The starting design was a 118-residue nanobody that lay against the helices of an EF-hand domain-containing protein from Boreoeutheria, using its framework face as well as its CDR loops. The structures and outcomes described here were all computed, so any effect on binding is a plausible prediction and not a measurement.

Target: MDHSNIVSMFEMMDTSNKGTISFVQYREGLKTLGLLNEDEVLKDDGHAITLEKFRAEVCIRPASPQAFARKF

Starting nanobody: QVQLQESGGGLVQAGGSLRLSCAASGTSLIFDNMGWYRQAPGKERELVAGITIGGTAKYADSVKSRFTISRDNAKNTVYLQMNSLKPEDTAVYYCAALSMSGRISLYWGQGTQVTVSS

Modelled complex:
Amino acid sequence: MDHSNIVSMFEMMDTSNKGTISFVQYREGLKTLGLLNEDEVLKDDGHAITLEKFRAEVCIRPASPQAFARKF
Amino acid sequence: QVQLQESGGGLVQAGGSLRLSCAASGTSLIFDNMGWYRQAPGKERELVAGITIGGTAKYADSVKSRFTISRDNAKNTVYLQMNSLKPEDTAVYYCAALSMSGRISLYWGQGTQVTVSS
């Protein structure tokens, strides 16, 4: 897993430079990375997503079969 | 397919200036965010500057007041004006573009070398 691309995706999504992204950005980011199945439902607890949380989820999730067909 | 092409890199003396350009092709989309990253030998790639479709910019602390990012949405192009260059600015500079239209997609250029000699 390329950690620098994960950080860069987060940084580019964090348009206000607040250190967080929205739940929608987080979910779509995981999908883009091939780490969320198409019909998987993530729980939205209402908190903004930090880089720490985004990186942690990337590290623990298995790649989905669809990841190999997608351009990053 | 989306392609990003950087230009404007080169060799410059410390204290000098360079202007980088990055043109996007292969799409009619205007990117939500565009930006510049750099990577020096033996270091991790770092964000230098980013700019939103509306023109709001952000900068790494190390380049604030010396670098200015801008974009021309009609040309689908982002620029980086680099003034008061230091040897520490020596790196390969990469253009990055983010689309949040539908799926989030992050695109990268091939990179352009900037070398600042003392």
């Amino acid at each position: 897993m390329d950690h620098s691309n994960i950080v860069s995706m987060f940084e580019m999504m964090d348009t206000s430079n607040k250190g967080t992204i929205s739940f929608v950005q987080y979910r779509e980011g995981l999908k883009t990375l091939g780490l969320l199945n198409e019909d998987e439902v993530l729980k939205d607890d209402g908190h903004a997503i930090t880089l720490e949380k985004f990186r942690a989820e990337v590290c623990i999730r298995p790649a989905s079969p669809q990841a190999f067909a997608r351009k990053f | 397919q989306v392609q990003l092409q950087e230009s404007g890199g080169g060799l410059v003396q410390a204290g000098g200036s360079l202007r980088l350009s990055c043109a996007a092709s292969g799409t009619s989309l205007i990117f939500d965010n565009m930006g510049w990253y750099r990577q020096a030998p033996g270091k991790e790639r770092e964000l230098v500057a980013g700019i939103t479709i509306g023109g709001t910019a952000k900068y790494a602390d190390s380049v604030k007041s010396r670098f200015t990012i801008s974009r021309d949405n009609a040309k689908n192009t982002v620029y980086l004006q680099m003034n008061s260059l230091k040897p520490e600015d020596t790196a390969v500079y990469y253009c990055a573009a983010l689309s949040m239209s539908g799926r989030i997609s992050l695109y990268w250029g091939q990179g352009t070398q900037v070398t600042v000699s003392s």

Numbering is sequential along each chain and follows no antibody scheme. Target Met12 sat at the centre, surrounded by binder Asn33, Tyr37, Leu98 and Leu106. The binder's Arg45, Leu47, Lys58 and Trp108 extended the contact along the target from Ser4 to Asn17. In CDR3, Ile104 reached a second target helix at Gln25, Glu28 and Thr32.

The first candidate carried p.Gly35Ala/p.Leu98Lys. Binder Gly35 had grazed target Met12, while Leu98 had rested against Met12 and Met13. It ranked worse than its parent, the best design up to that point. No reliable pose emerged. A charge beside two methionines could be costly, though the added methyl at 35 may also have mattered.

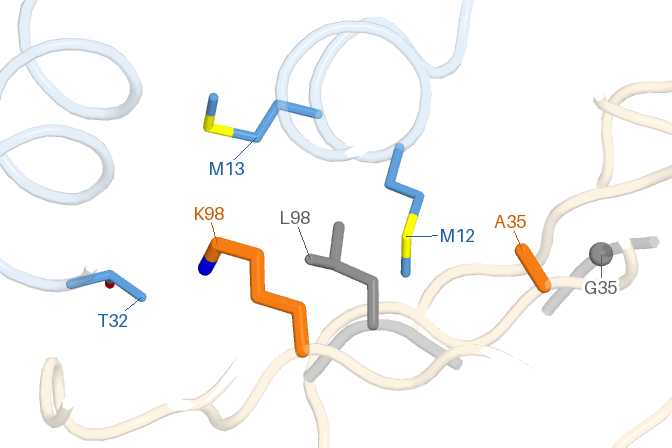
Binder p.Gly35Ala/p.Leu98Lys, with old side chains in gray, new ones in orange and target Met12, Met13 and Thr32 in blue. Each close-up shows one of several predicted models, with close polar atoms joined by dashes; only those that persist from model to model count as bonds in the text.

Next came p.Arg103His/p.Ile104Thr. Arg103 had hydrogen-bonded to the target's Lys31 backbone and paired with Glu38, close to the like-charged Arg70. Ile104 had contacted target Met13, Gln25 and Glu28, with its backbone bonded to Thr32. This pair ranked worse. The nanobody could not be placed with confidence, and neither mutation could be singled out.

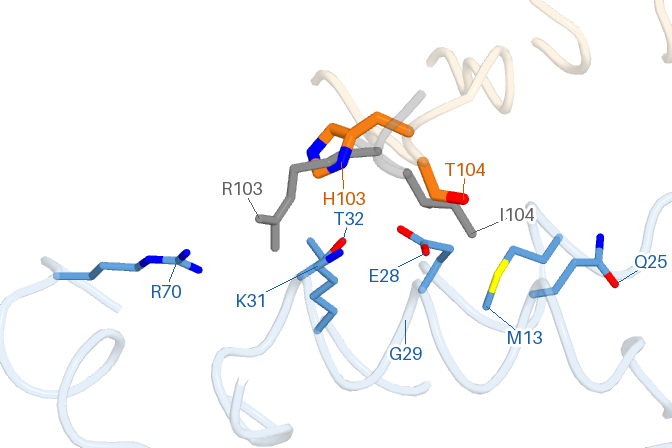
Binder p.Arg103His/p.Ile104Thr near target Glu28, Lys31, Thr32 and Arg70.

The mutation p.Ala57Thr changed a CDR2 residue with no persistent target contact. The ranking hardly moved. Threonine made no lasting contact either, which probably explains the tolerance.

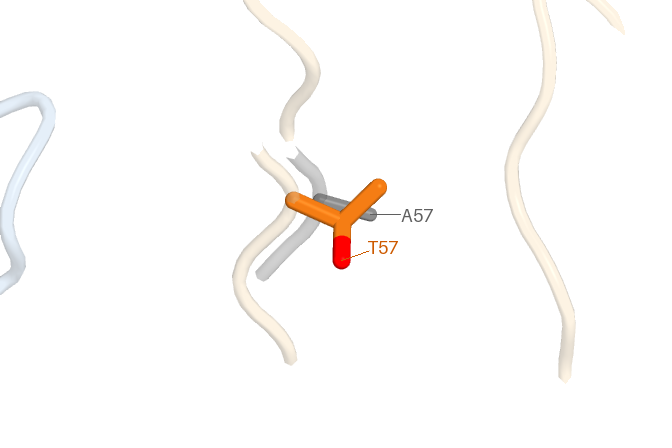
Binder p.Ala57Thr, with no target residue near enough to show.

In p.Ile104Val/p.Ser105Ala, the isoleucine against target Met13, Gln25 and Glu28 was shortened, and a serine with no regular target partner lost its hydroxyl. The candidate ranked worse, and without a dependable pose there were no contacts to explain why.

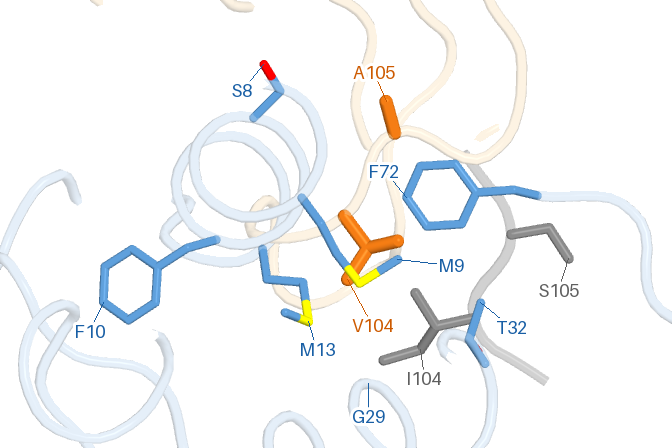
Binder p.Ile104Val/p.Ser105Ala overlaid on the parent's pose, near target Met9, Met13 and Thr32.

With p.Gly35Ile/p.Arg103Gln, the changes fell on the glycine skimming target Met12 and the arginine paired with target Glu38. The result ranked worse and gave no trustworthy placement. Both substitutions of Gly35 had added bulk, hinting at limited room, although neither was tested alone.

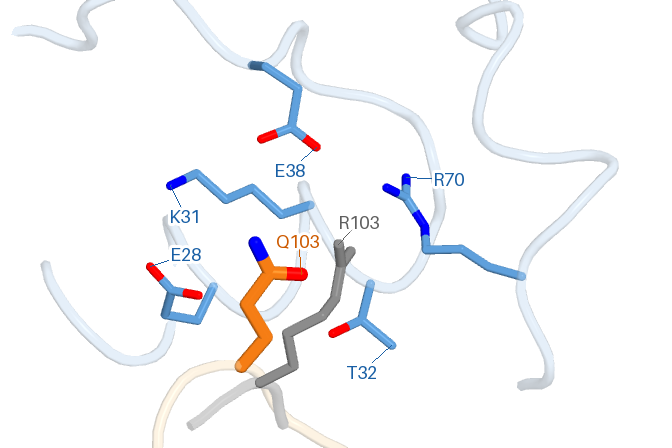
Binder p.Arg103Gln overlaid on the parent's pose, near target Lys31, Glu38 and Arg70.

The pair p.Ala97Asn/p.Ile104Ser replaced an alanine lightly touching target Met12 and the isoleucine beside target Met13, Gln25 and Glu28. It ranked worse, leaving the starting design as parent. The pose was uncertain; a larger, polar residue near Met12 may have fitted poorly, but the serine could also have contributed.

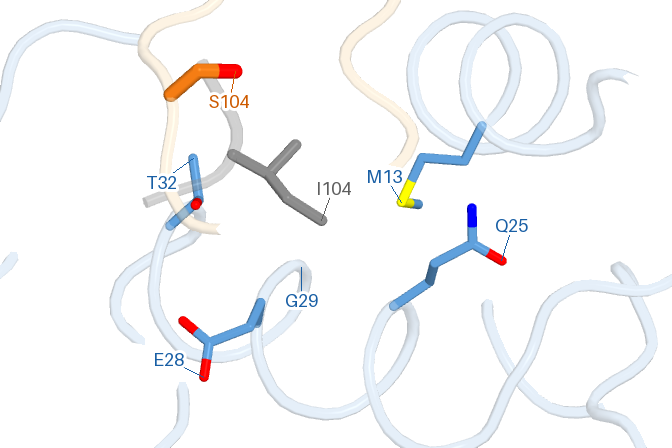
Binder p.Ile104Ser overlaid on the parent's pose, near target Met13, Gln25 and Glu28.

Then came p.Thr52Ser/p.Ser99Asp. Thr52 in CDR2 had leaned on target Thr15, and Ser99 had no consistent target contact. This candidate ranked about level with the parent and was not kept. Ser52 still met Thr15 and binder Ala96 picked up target Met12, while Asp99 found no steady partner across the interface.

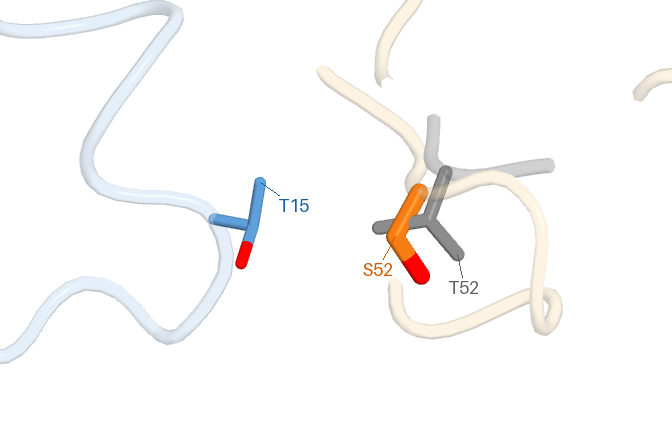
Binder p.Thr52Ser beside target Thr15.

On its own, p.Thr52Ser removed just a methyl group from the residue against target Thr15. It ranked better and became the parent. Ser52 now only brushed Thr15, and binder Arg45 lost its hydrogen bond to target Ser4, so the contacts did not explain the gain. The comparison suggested that Asp99 had offset the benefit earlier.

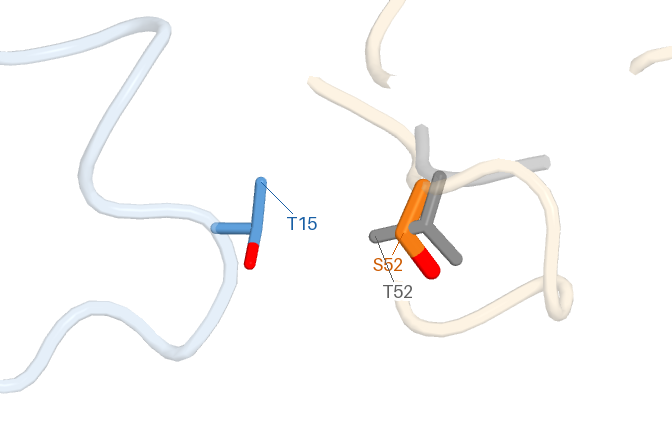
The single binder mutation p.Thr52Ser, with target Thr15.

On that background, p.Met100Glu/p.Arg103Pro altered a methionine that just reached target Gln25 and the arginine salt-bridged to target Glu38. The candidate ranked better, and both mutations were carried forward. Glu100 lay against Gln25 and hydrogen-bonded to it, whereas Pro103 gave up the salt bridge and merely grazed target Thr32. A carboxylate is a good acceptor for a glutamine amide, which offered a plausible reason.

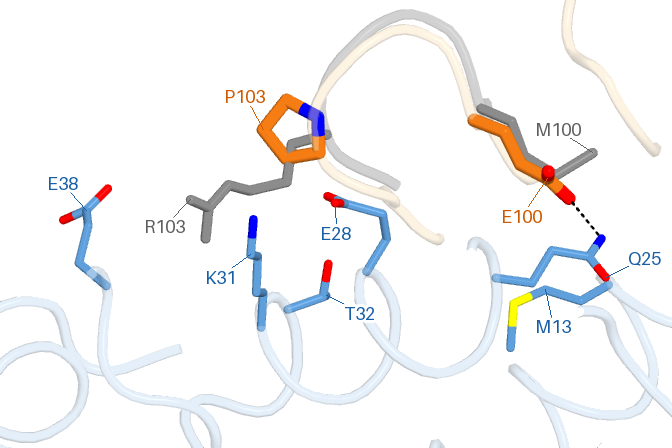
Binder p.Met100Glu/p.Arg103Pro near target Gln25, Thr32 and Glu38.

The single mutation p.Ile104Val trimmed the side chain touching target Met13, Gln25 and Glu28. It ranked much the same, and the parent stayed. Valine contacted target Met9, Met13 and Glu28 and retained the backbone bond to Thr32, so isoleucine's extra carbon seemed dispensable here.

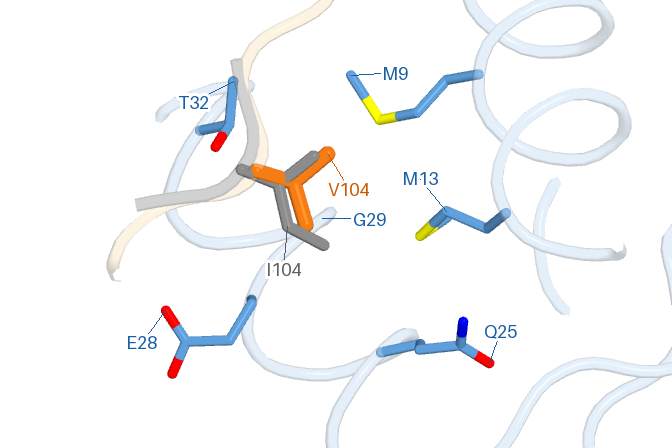
Binder p.Ile104Val among target Met9, Met13, Glu28 and Thr32.

In p.Ser52Val/p.Glu100Leu, aliphatic residues replaced the serine against target Thr15 and the glutamate bonded to target Gln25. This ranked far worse. No convincing pose was found, but a leucine side chain cannot hydrogen-bond, making the loss of the Gln25 bond a reasonable suspect.

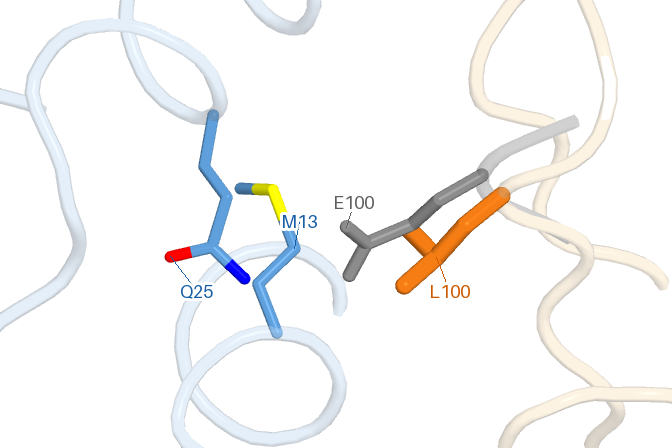
Binder p.Glu100Leu near target Met13 and Gln25.

The candidate p.Asn33Thr/p.Glu100Leu combined the same change opposite target Gln25 with one in CDR1, where Asn33 had bonded to the target's Met12 backbone and touched Met12 and Thr15. It also ranked far worse. Thr33 preserved those contacts, but Leu100 left Gln25 for target Met13. Binder Ala96 and Ile104 lost their packing against Met12 and Gln25 respectively, although binder Arg45 regained target Ser4. The new hydrophobic contact apparently could not replace the polar one.

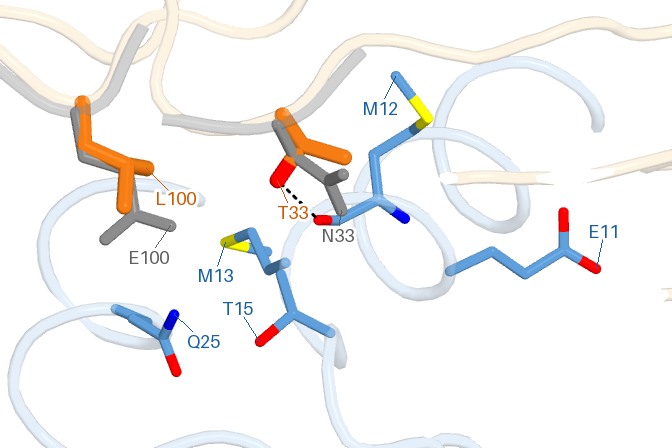
Binder p.Asn33Thr/p.Glu100Leu with target Met12, Met13, Thr15 and Gln25.

Taken alone, p.Glu100Leu changed only the hydrogen-bonding partner of target Gln25. It ranked far worse than the parent and had no reliable pose. This mutation was therefore sufficient for a large drop, probably because it put a branched hydrocarbon opposite a polar amide.

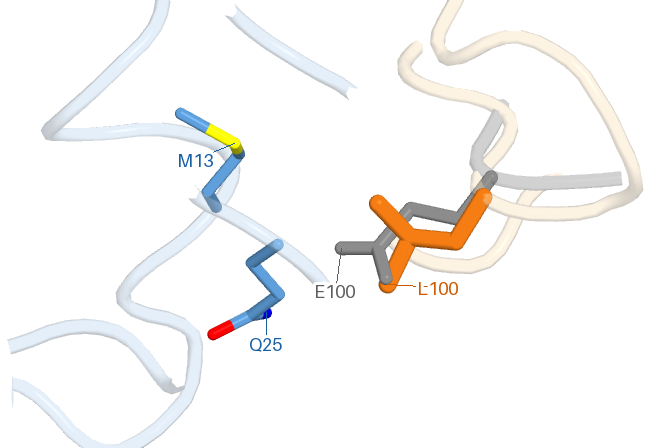
The single binder mutation p.Glu100Leu, with target Met13 and Gln25.

The reversion p.Pro103Arg replaced the proline that skimmed target Thr32. The ranking was essentially unchanged, so proline remained. Arg103 rested on Thr32 and recovered the salt bridge to target Glu38, which seemingly added little. With either residue serving here, the earlier gain was most likely due to Glu100.

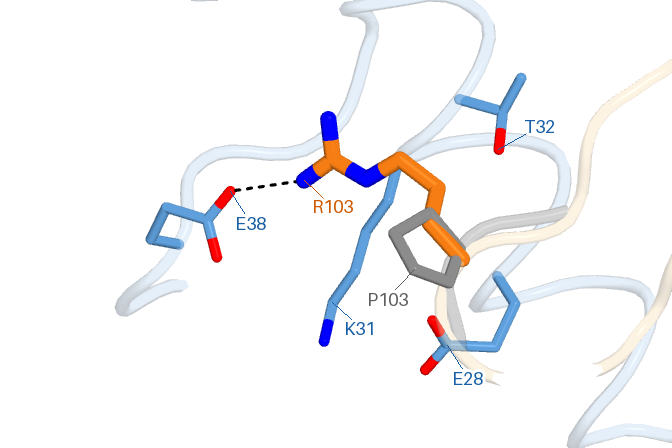
Binder p.Pro103Arg near target Thr32 and Glu38.

With p.Ala96Gln/p.Leu106Arg, the mutations fell on an alanine against target Met12 and a leucine covering target Ser8, Met9 and Met12. The candidate ranked far worse and could not be confidently positioned. Long polar or charged side chains presumably suited this methionine patch poorly, though their separate effects were unknown.

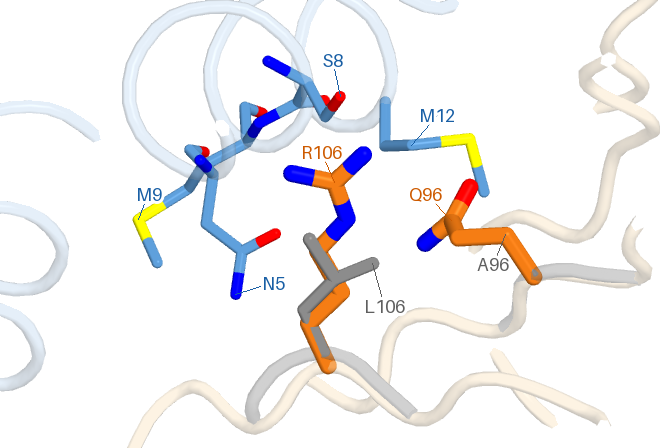
Binder p.Ala96Gln/p.Leu106Arg overlaid on the parent's pose, near target Ser8, Met9 and Met12.

The combination p.Glu100Leu/p.Ile104Val changed both residues contacting target Gln25, the isoleucine also touching target Met13 and Glu28. It ranked far worse, with no dependable pose. Since valine alone had been neutral and leucine alone very damaging, Leu100 was the likely cause.

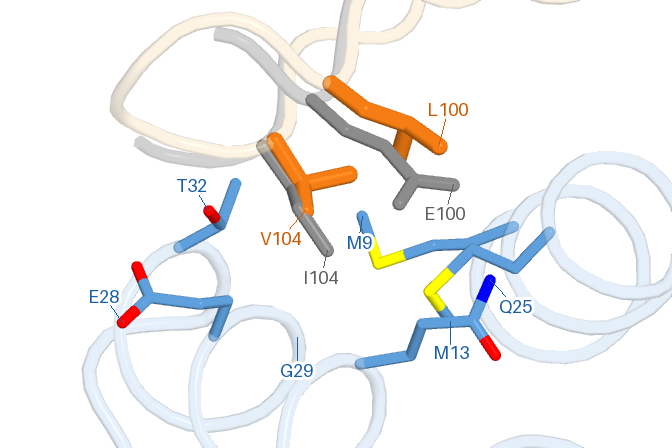
Binder p.Glu100Leu/p.Ile104Val with target Met13, Gln25 and Glu28.

In p.Ile104Val/p.Leu106Phe, the same trimming beside target Met13 and Gln25 accompanied an aromatic replacement for the leucine on target Ser8, Met9 and Met12. This one ranked worse. Val104 kept only target Glu28 and Thr32, Phe106 lacked the Met9 contact, and binder Ala96 came away from Met12. The rigid ring may have disturbed the close fit around the methionines.

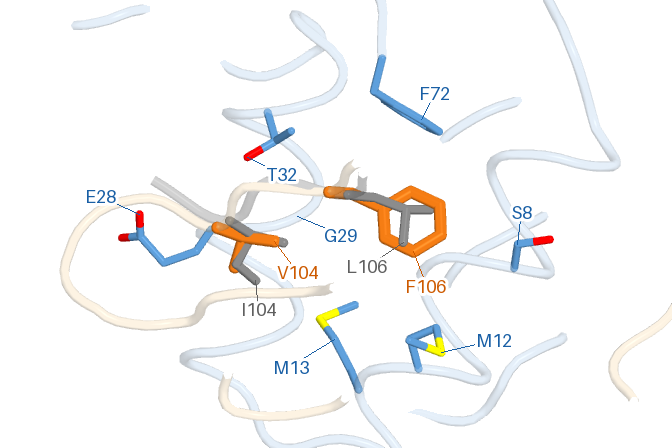
Binder p.Ile104Val/p.Leu106Phe near target Ser8, Met12, Met13 and Glu28.

The pair p.Asn33Thr/p.Ile104Thr replaced the asparagine on target Met12 and Thr15 and the isoleucine on target Met13, Gln25 and Glu28. It ranked better and was retained. Thr33 reproduced the asparagine's contacts, while Thr104 kept only Glu28 and the backbone bond to target Thr32. Binder Arg45 regained target Ser4, and Glu100 lost its packing against Gln25 but held the hydrogen bond. A small polar residue may suit the neighbourhood of Glu28 once Glu100 is present, but neither mutation was isolated, and the contacts gave no clear explanation.

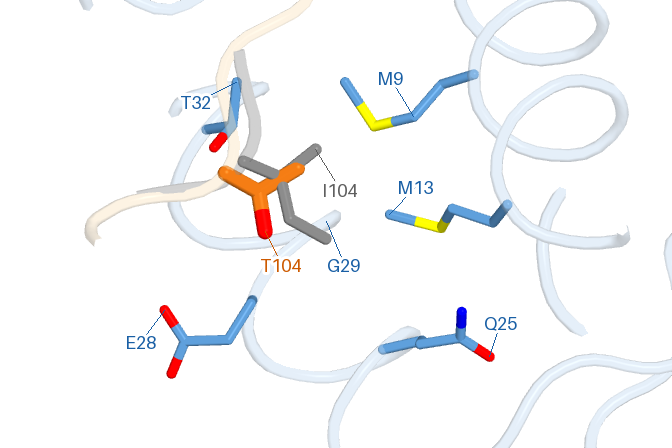
Binder p.Ile104Thr near target Met13, Gln25, Glu28 and Thr32.

That candidate was the best overall, carrying p.Asn33Thr/p.Thr52Ser/p.Met100Glu/p.Arg103Pro/p.Ile104Thr. It ranked far better than the starting design, and its interface was predicted with moderate confidence.

Final nanobody: QVQLQESGGGLVQAGGSLRLSCAASGTSLIFDTMGWYRQAPGKERELVAGISIGGTAKYADSVKSRFTISRDNAKNTVYLQMNSLKPEDTAVYYCAALSESGPTSLYWGQGTQVTVSS

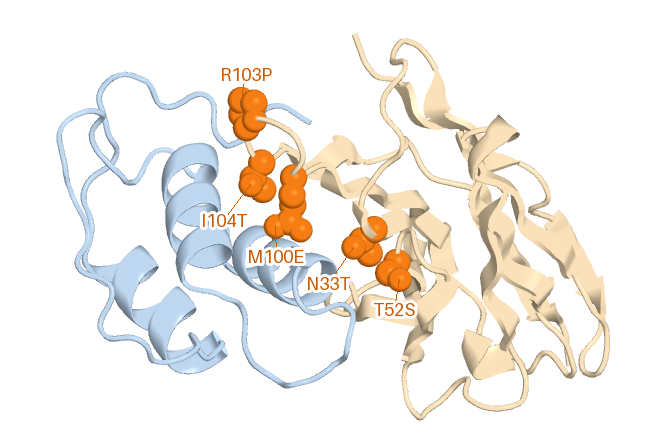
The final complex, with the target in pale blue, the binder in pale orange and side chains that differ from the start as orange spheres.

Taken together, the predictions favored a binder that covered target Met9, Met12 and Met13 with aliphatic side chains, namely Ala96, Leu98 and Leu106. Around them, Thr33 bonded to the Met12 backbone, and serine was preferred to threonine at 52, beside target Thr15. Binder Tyr37, Arg45, Leu47, Lys58 and Trp108 supplied further packing and hydrogen bonds but were never varied. The clearest preference was for glutamate at 100, accepting a hydrogen bond from target Gln25.

Binder position 103 accepted proline or arginine. With Glu100 present, position 104 accommodated the beta-branched isoleucine, valine or threonine, each keeping the backbone bond to target Thr32. The predictions strongly disfavored leucine at 100. Less certainly, because the evidence came from paired mutations, they also argued against added bulk at 35, larger polar residues at 96 and 97, positive charge at 98 or 106, and phenylalanine at 106.